# Designing a nanobody against a Vibrio caribbeanicus protein

The target is the putative sigma-54 modulation protein from Vibrio caribbeanicus.

Target sequence: MKINITGKNIEVTSAIRTHIESKFKKLEKWQADIISCQTSFCEEPNKQKKFEAIITVPKGQLFASAVNDDLYIAVNEVEQKLERQLNKLRHKPEARRTDKPELFEETE

Starting nanobody, numbered sequentially along the chain: QVQLVESGGGLVQAGGSLRLSCAASGSSFRLLSVGWYRQAPGKQRELVAVIYSNGLTAYADSVEGRSTISSDNAKNTVYLQLSSLKPEDTAVYYCNALLADRRNSSLYYTYWGQGTQVTVSS

Predicted structure:
């Protein structure tokens, strides 16, 4: 799975890249559905690290983010959130998709 | 609140071109990406193209070389240029926006427009 990785105010080191790629390997069981995976990270105030990911699939777009002192933990949280969303989408009948806006709160 | 309005659809002859627009209106959001999807009668909705806020794009194989997605961030508008149109491109075209709240980045929305009909005659 090809993952685009952008660091906004943090250097994208080979260690960070390897960790993201390793954790996102769990998403490969949905690889036939994943059209694009865009990720970014930045440092926020108080040494907090934010990691965001956008996955584009045939049924729409999915987003997850996490903030943690440890960027590696934030990556793990985002991957877990994306797995849950992808699993829910797989079990959702496509004929029952709504045309109304869907609000998401990332605390899940 | 956010509204998405698609426009630019219509009837066109095979080989022709159309430019579709997806305009987002509303306040207090950060536009993360816009995907153009289409759905022909009796078919599942499929992606045509997507553009991300960093300018990166991706296209479905079915429209490779025949479409260009672009954005005008000043107008919160995304365009899909379709060319060399074929009858099999006939479908309702929808834009799907991914938006984050400017004040609370833990809140995000996926939002579909109402659709614009594209009909390609042979």
């Amino acid at each position: 799975m090809k993952i685009n990785i952008t660091g906004k105010n943090i250097e994208v080191t080979s260690a960070i890249r390897t960790h993201i790629e390793s954790k996102f390997k769990k998403l490969e069981k949905w690889q036939a559905d994943i059209i694009s995976c865009q990720t970014s990270f930045c440092e926020e105030p108080n040494k907090q690290k934010k990691f965001e990911a956008i996955i584009t699939v045939p049924k729409g777009q999915l987003f997850a983010s996490a903030v943690n002192d440890d960027l590696y933990i934030a990556v793990n949280e985002v991957e877990q959130k994306l797995e849950r969303q992808l699993n829910k989408l797989r079990h959702k009948p496509e004929a029952r998709r709504t045309d109304k806006p869907e609000l998401f709160e990332e605390t899940e | 609140q956010v509204q998405l309005v698609e426009s630019g659809g219509g009837l066109v002859q095979a080989g022709g071109s159309l430019r579709l627009s997806c305009a987002a209106s509303g306040s207090s959001f950060r536009l993360l990406s816009v995907g153009w999807y289409r759905q022909a009668p009796g078919k599942q909705r499929e992606l045509v193209a997507v553009i991300y806020s960093n300018g990166l794009t991706a296209y479905a194989d079915s429209v490779e070389g025949r479409s260009t997605i672009s954005s005008d961030n000043a107008k919160n508008t995304v365009y899909l240029q379709l060319s060399s149109l074929k009858p099999e491109d006939t479908a309702v075209y929808y834009c799907n926006a991914l938006l984050a709240d400017r004040r609370n980045s833990s809140l995000y929305y996926t939002y579909w427009g109402q659709g614009t009909q594209v009909t390609v005659s042979s």

All structures and outcomes here are model predictions, so experiments could tell a different story.

## 1. What does arginine do at position 33?

With Ser33Arg, the nanobody is predicted to bind far worse. Ser33, in the binder's CDR1 loop, hydrogen-bonds to target Gln61, whereas the arginine variant cannot be placed reliably on the target. The long, charged side chain probably lacks room where serine fits. The starting design remains the current lead.

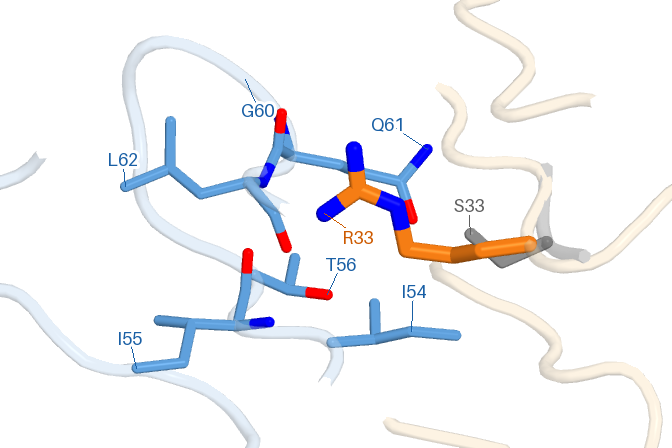
Ser33Arg laid onto the earlier pose, with the old side chain in gray, the new one in orange, and target residues including Thr56 and Gln61 in blue. Throughout, dashed lines are the polar contacts of just the one model drawn; the discussion ignores those that don't recur across predictions.

## 2. What happens with proline at position 98?

Leu98Pro leaves predicted binding about the same and is not kept. In CDR3, binder Leu98 rests against target Ile54, Gln61 and Phe63. Proline, also nonpolar, preserves the contacts with Gln61 and Phe63. Elsewhere, binder Asn96 loses a hydrogen bond to Gln61, while binder Tyr109 picks up target Pro101.

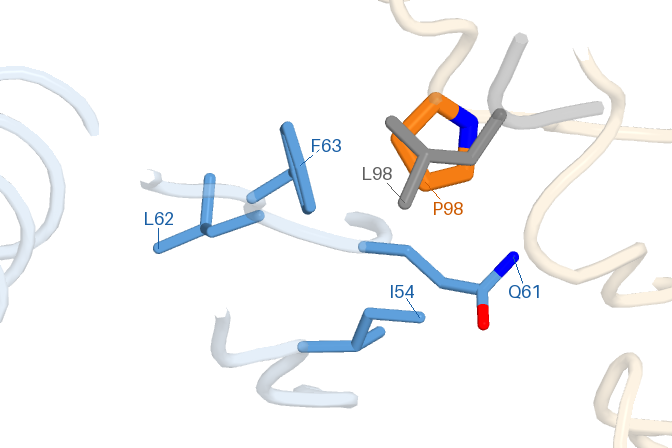
Leu98Pro beside target Ile54, Gln61 and Phe63.

## 3. How do tyrosine at 105 and aspartate at 111 fare?

Ser105Tyr with Tyr111Asp comes out far behind in the prediction. Binder Ser105 only grazes target Lys50, Phe63 and Ser65, while binder Tyr111 lies against target Pro101. The variant has no dependable pose. Added bulk at 105 or the exchange of a ring for a charge at 111 could be responsible.

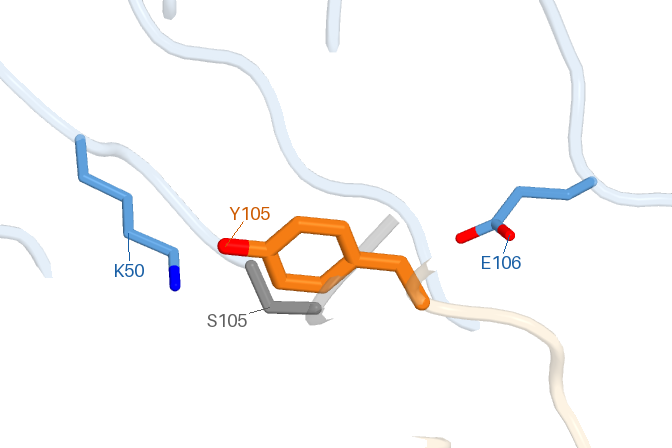
Ser105Tyr with target Lys50 and Glu106.

## 4. What does arginine do at position 98?

Leu98Arg makes the modelled interaction much weaker, leaving no trustworthy binding arrangement. Leucine and proline both offer nonpolar surface to the patch around target Phe63. A likely explanation is that arginine's long, charged side chain is hard to accommodate there, away from water.

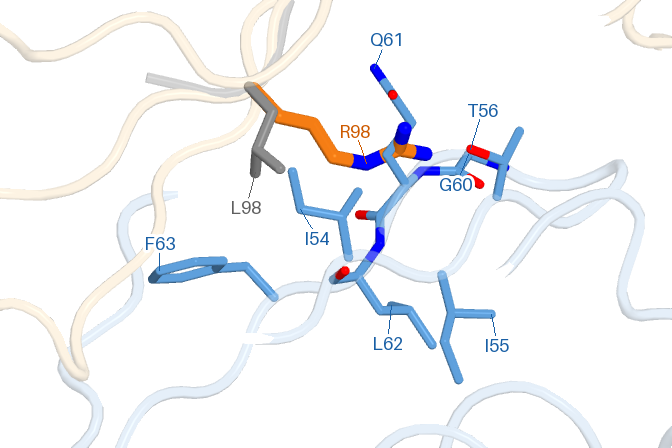
Leu98Arg overlaid on the earlier pose, near target Ile54, Gln61 and Phe63.

## 5. What if proline at 98 is paired with phenylalanine at 108?

The design with Leu98Pro and Tyr108Phe is predicted to bind far worse, and its placement is uncertain. Binder Tyr108 contacts target Phe63, Phe104 and Glu106 and hydrogen-bonds to Gln85. Phenylalanine keeps the ring but lacks the hydroxyl for that bond. Since Leu98Pro alone changes little, the cost appears to come from Tyr108Phe or from the combination.

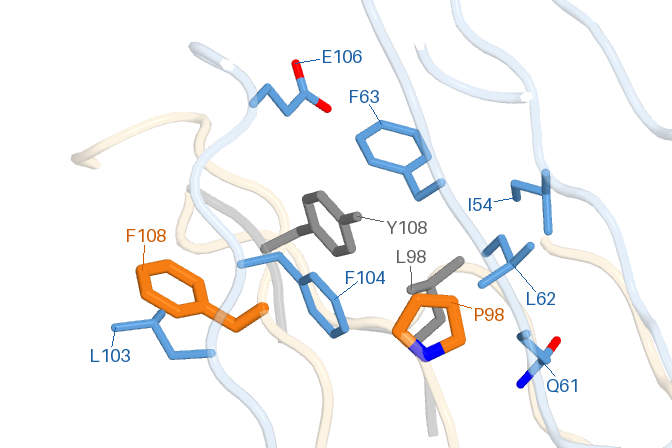
Tyr108Phe and Leu98Pro overlaid on the earlier pose, with target Ile54, Phe63 and Phe104.

## 6. How do valine at 107 and phenylalanine at 109 compare?

Leu107Val with Tyr109Phe finishes roughly level in the prediction, so the current lead stays. The shorter valine gives up leucine's contact with target Glu105, and binder Tyr108 loses its packing against target Glu106. Phenylalanine still meets target Leu103, suggesting that this contact needs no hydroxyl.

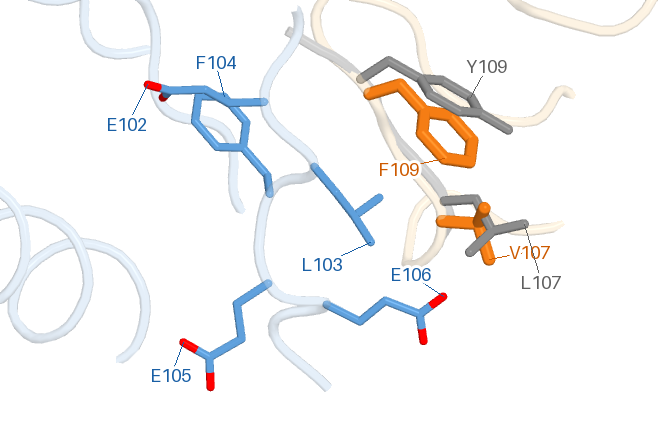
Tyr109Phe and Leu107Val along the target stretch from Glu102 to Glu106.

## 7. What about arginine at 105 and leucine at 109?

Predicted binding hardly moves with Ser105Arg and Tyr109Leu, and neither is retained. Arginine only brushes target Lys50, and leucine exchanges tyrosine's packing against target Leu103 for a glancing contact with Phe104.

Elsewhere, binder Arg30 loses both its salt bridge to target Glu52 and its unfavorable closeness to Lys50. Binder Leu32 leaves target Phe63, while binder Trp112 gains target Lys59. These changes may roughly cancel.

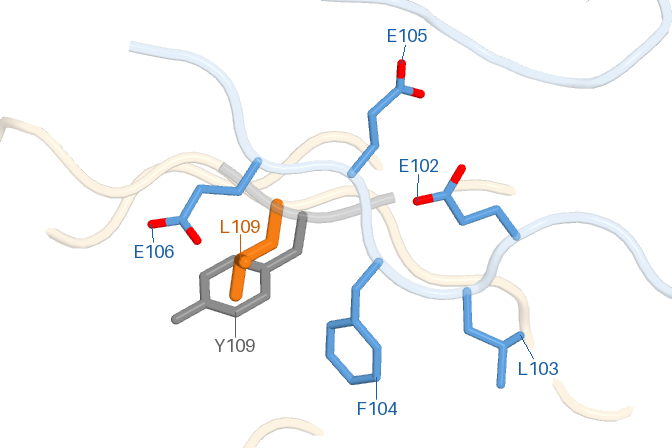
Tyr109Leu near target Leu103 and Phe104.

## 8. What do serine at 56 and aspartate at 106 do?

Leu56Ser with Ser106Asp is predicted to bind better, and this design becomes the current lead. In CDR2, both leucine and serine at 56 scarcely reach target Asn4 and Gln38. Binder Asp106 forms a salt bridge with Lys81 on a target helix, although it loses serine's backbone hydrogen bond to target Glu106 and sits near that residue's negative charge.

In the binder framework, Leu47 gains packing and a backbone hydrogen bond with target Pro58, while Tyr37 loses Pro58 and its bonds to the backbone of target Val57 and Gly60. Binder Ala100 also gains target Phe63. The salt bridge is a plausible contributor, but neither substitution is tested alone.

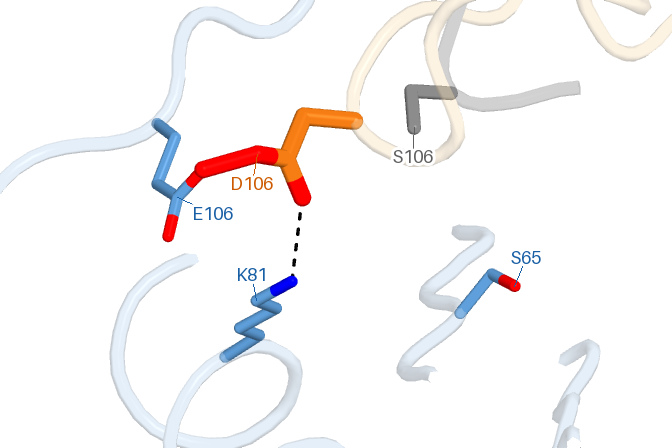
Ser106Asp with target Ser65, Lys81 and Glu106.

## 9. What happens with arginines at 52 and 109?

The modelled interaction gets much weaker with Tyr52Arg and Tyr109Arg. Like the tyrosine it replaces, binder Arg52 hydrogen-bonds to target Ser36 and Thr56 and lies against Gln38 and Ile54. Binder Arg109 keeps target Leu103 but loses Pro101. The pose shifts, separating binder Leu47 from target Pro58 while binder Tyr37 and Asn96 regain hydrogen bonds. These mixed changes do not readily explain so large a drop.

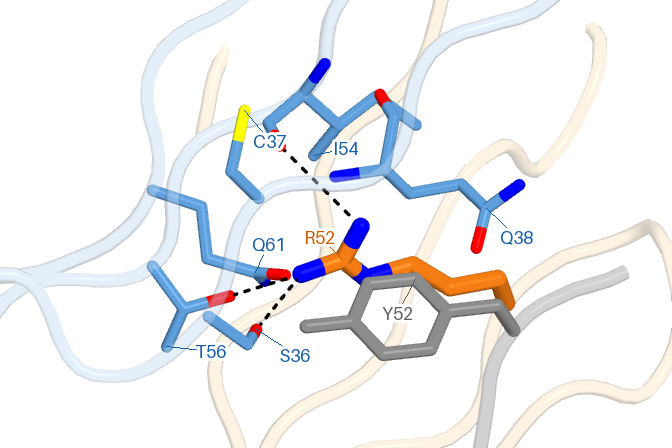
Tyr52Arg among target Ser36, Gln38, Ile54 and Thr56.

## 10. How do glycine at 29 and asparagine at 56 fare?

Phe29Gly with Ser56Asn comes out ahead in the prediction, and both join the current lead. Binder position 29 makes no lasting target contact before or after. Asn56, however, hydrogen-bonds to target Asn4 and Gln38, which serine only skims. A polar side chain with more reach probably suits these strand residues, though glycine could also matter by altering CDR1.

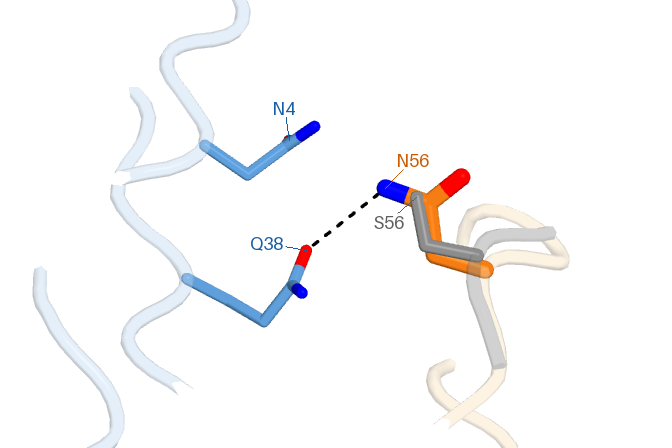
Ser56Asn beside target Asn4 and Gln38.

## 11. What about phenylalanine at 52 and leucine at 108?

Tyr52Phe with Tyr108Leu falls far behind in the prediction, and the nanobody adopts a different pose. Position 52 loses its hydrogen bonds to target Ser36 and Thr56, and the ring now lies against Gln38, Thr39, Ser40 and Ile54. Binder Leu108 contacts target Leu62 and Phe63 but lacks the bond to Gln85. Either lost hydroxyl might matter, as might the missing ring at 108.

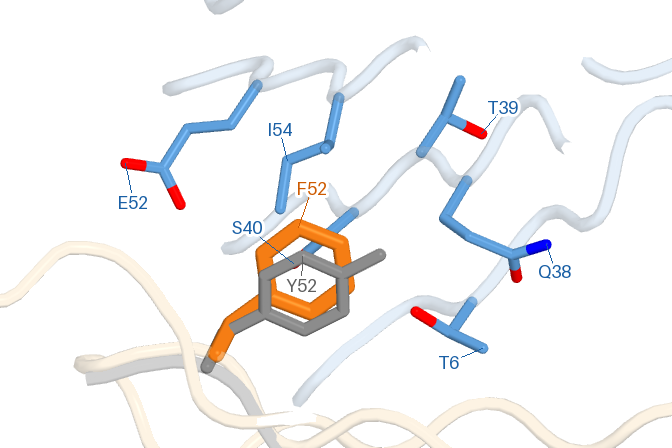
Tyr52Phe with the old binder laid onto the new pose, near target Gln38, Thr39, Ser40 and Ile54.

## 12. What does glycine do at position 96?

With Asn96Gly, the modelled interaction gets stronger, giving a new current lead. By this stage, binder Asn96 has only a marginal contact with target Gln61, and glycine makes no persistent contact at all. Binder Tyr108, meanwhile, gains packing against target Gln85. The benefit belongs to this substitution but seems indirect, perhaps because removing the side chain lets CDR3 settle differently.

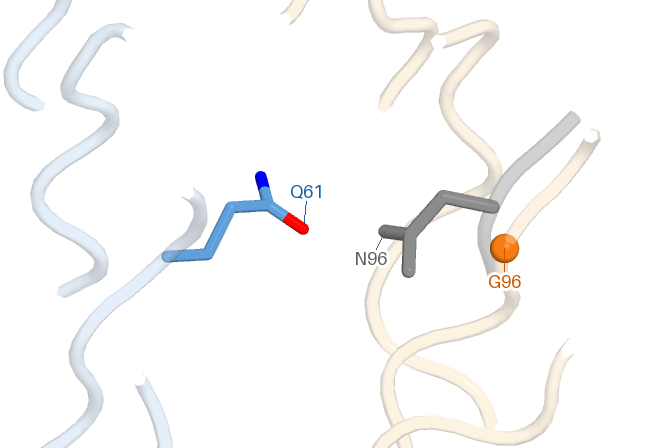
Asn96Gly next to target Gln61.

## 13. What if phenylalanine at 52 is paired with alanine at 99?

Tyr52Phe with Leu99Ala is predicted to bind about as well as the current lead and is not adopted. Binder Phe52 stays against target Gln38 and Ile54 without the hydrogen bonds to Ser36 and Thr56. Neither residue at 99 engages the target consistently. The hydroxyl at 52 thus looks dispensable here, which points toward Tyr108Leu as the larger problem in trial 11, although the backgrounds differ.

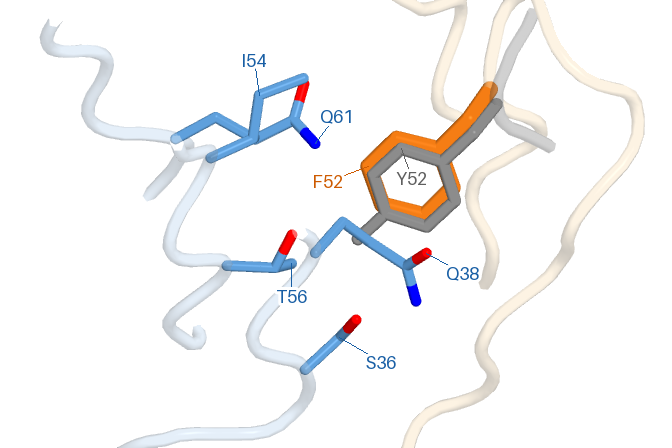
Tyr52Phe with target Ser36, Gln38, Ile54 and Thr56.

## 14. How does glutamate compare at position 56?

Asn56Glu makes little difference to the modelled interaction, so asparagine stays. Glutamate rests against target Asn4 and Gln38 instead of hydrogen-bonding to them. Reaching this polar patch may therefore count for more than the particular bonds made there.

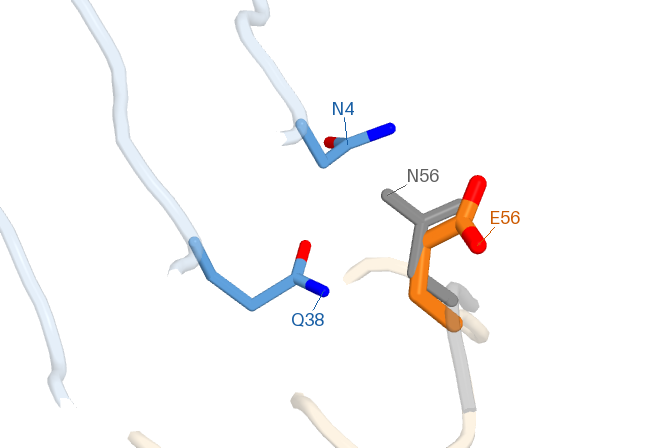
Asn56Glu beside target Asn4 and Gln38.

## 15. What do tyrosine at 107 and arginine at 108 do?

Leu107Tyr with Tyr108Arg is predicted to bind worse. Binder position 107 loses its contact with target Glu106. Arg108 keeps target Phe63 and a hydrogen bond to Gln85, but gives up tyrosine's packing against Leu62, Gln85 and Phe104. Binder Leu98 also parts from target Ile54. Reduced packing is a likely cause, though the two substitutions cannot be separated.

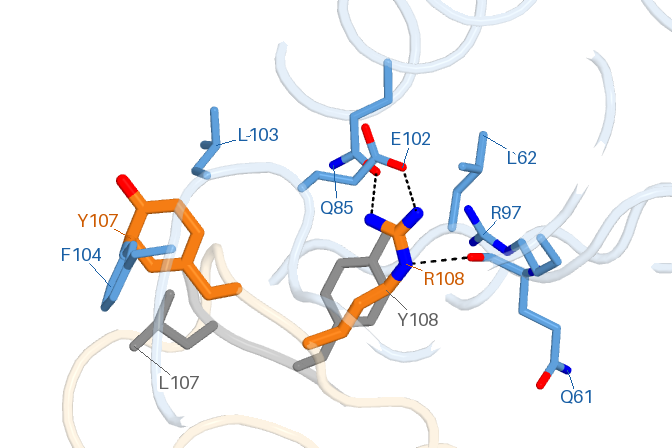
Tyr108Arg and Leu107Tyr with target Leu62, Gln85 and Phe104.

## 16. What happens with isoleucine at 50 and glutamate at 106?

Val50Ile with Asp106Glu comes out far behind in the prediction. Binder Val50 only grazes target Thr56 and Gln61, whereas isoleucine sits against Gln61. The new glutamate keeps the salt bridge to target Lys81 and adds a backbone hydrogen bond with the target's Glu106, but also approaches its negative charge. Repulsion or crowding could contribute, yet the contacts leave the size of the loss unexplained.

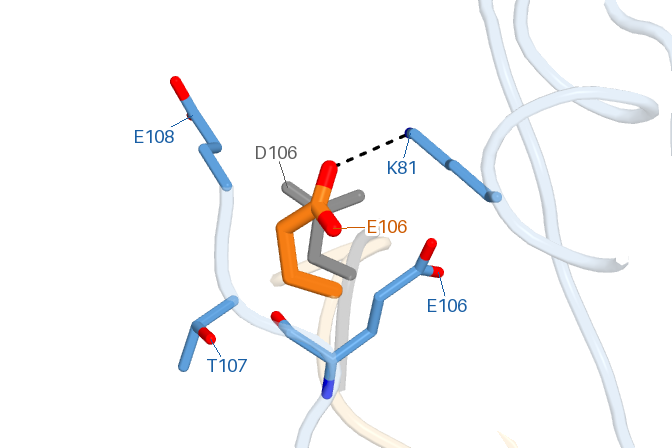
Asp106Glu with target Lys81, Glu106, Thr107 and Glu108.

## What this target wants from a binder

The best design overall comes from trial 12. It carries Phe29Gly, Leu56Asn, Asn96Gly and Ser106Asp relative to the starting nanobody, and is predicted to bind far better than it.

Final sequence: QVQLVESGGGLVQAGGSLRLSCAASGSSGRLLSVGWYRQAPGKQRELVAVIYSNGNTAYADSVEGRSTISSDNAKNTVYLQLSSLKPEDTAVYYCGALLADRRNSDLYYTYWGQGTQVTVSS

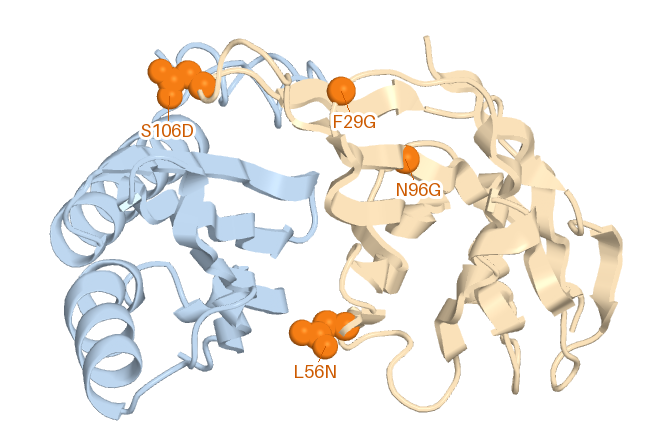
The final complex, with the target in pale blue, the binder in pale orange and the side chains that differ from the start as orange spheres.

The predictions favor nonpolar cover for target Ile54 and Phe63, supplied by binder Leu32, Leu98 and Ala100. They also favor tyrosine at binder position 108, which combines broad packing with a hydrogen bond to target Gln85. Every design replacing it falls behind, though each carries a second substitution. At binder position 52, an aromatic ring against target Gln38 and Ile54 appears sufficient, while framework Leu47 covers target Ile35, Thr56 and Pro58.

Around this core, the preferred binder residues are polar: a small Ser33 facing target Gln61, asparagine or glutamate at 56 reaching target Asn4 and Gln38, and Asp106 pairing with target Lys81. Glycine is favored over asparagine at 96, despite making no steady contact itself.

The predictions argue most directly against arginine at binder positions 33 and 98. They also disfavor Ser105Tyr with Tyr111Asp, Tyr52Arg with Tyr109Arg, and Val50Ile with Asp106Glu, a pair that lengthens each side chain by just one carbon.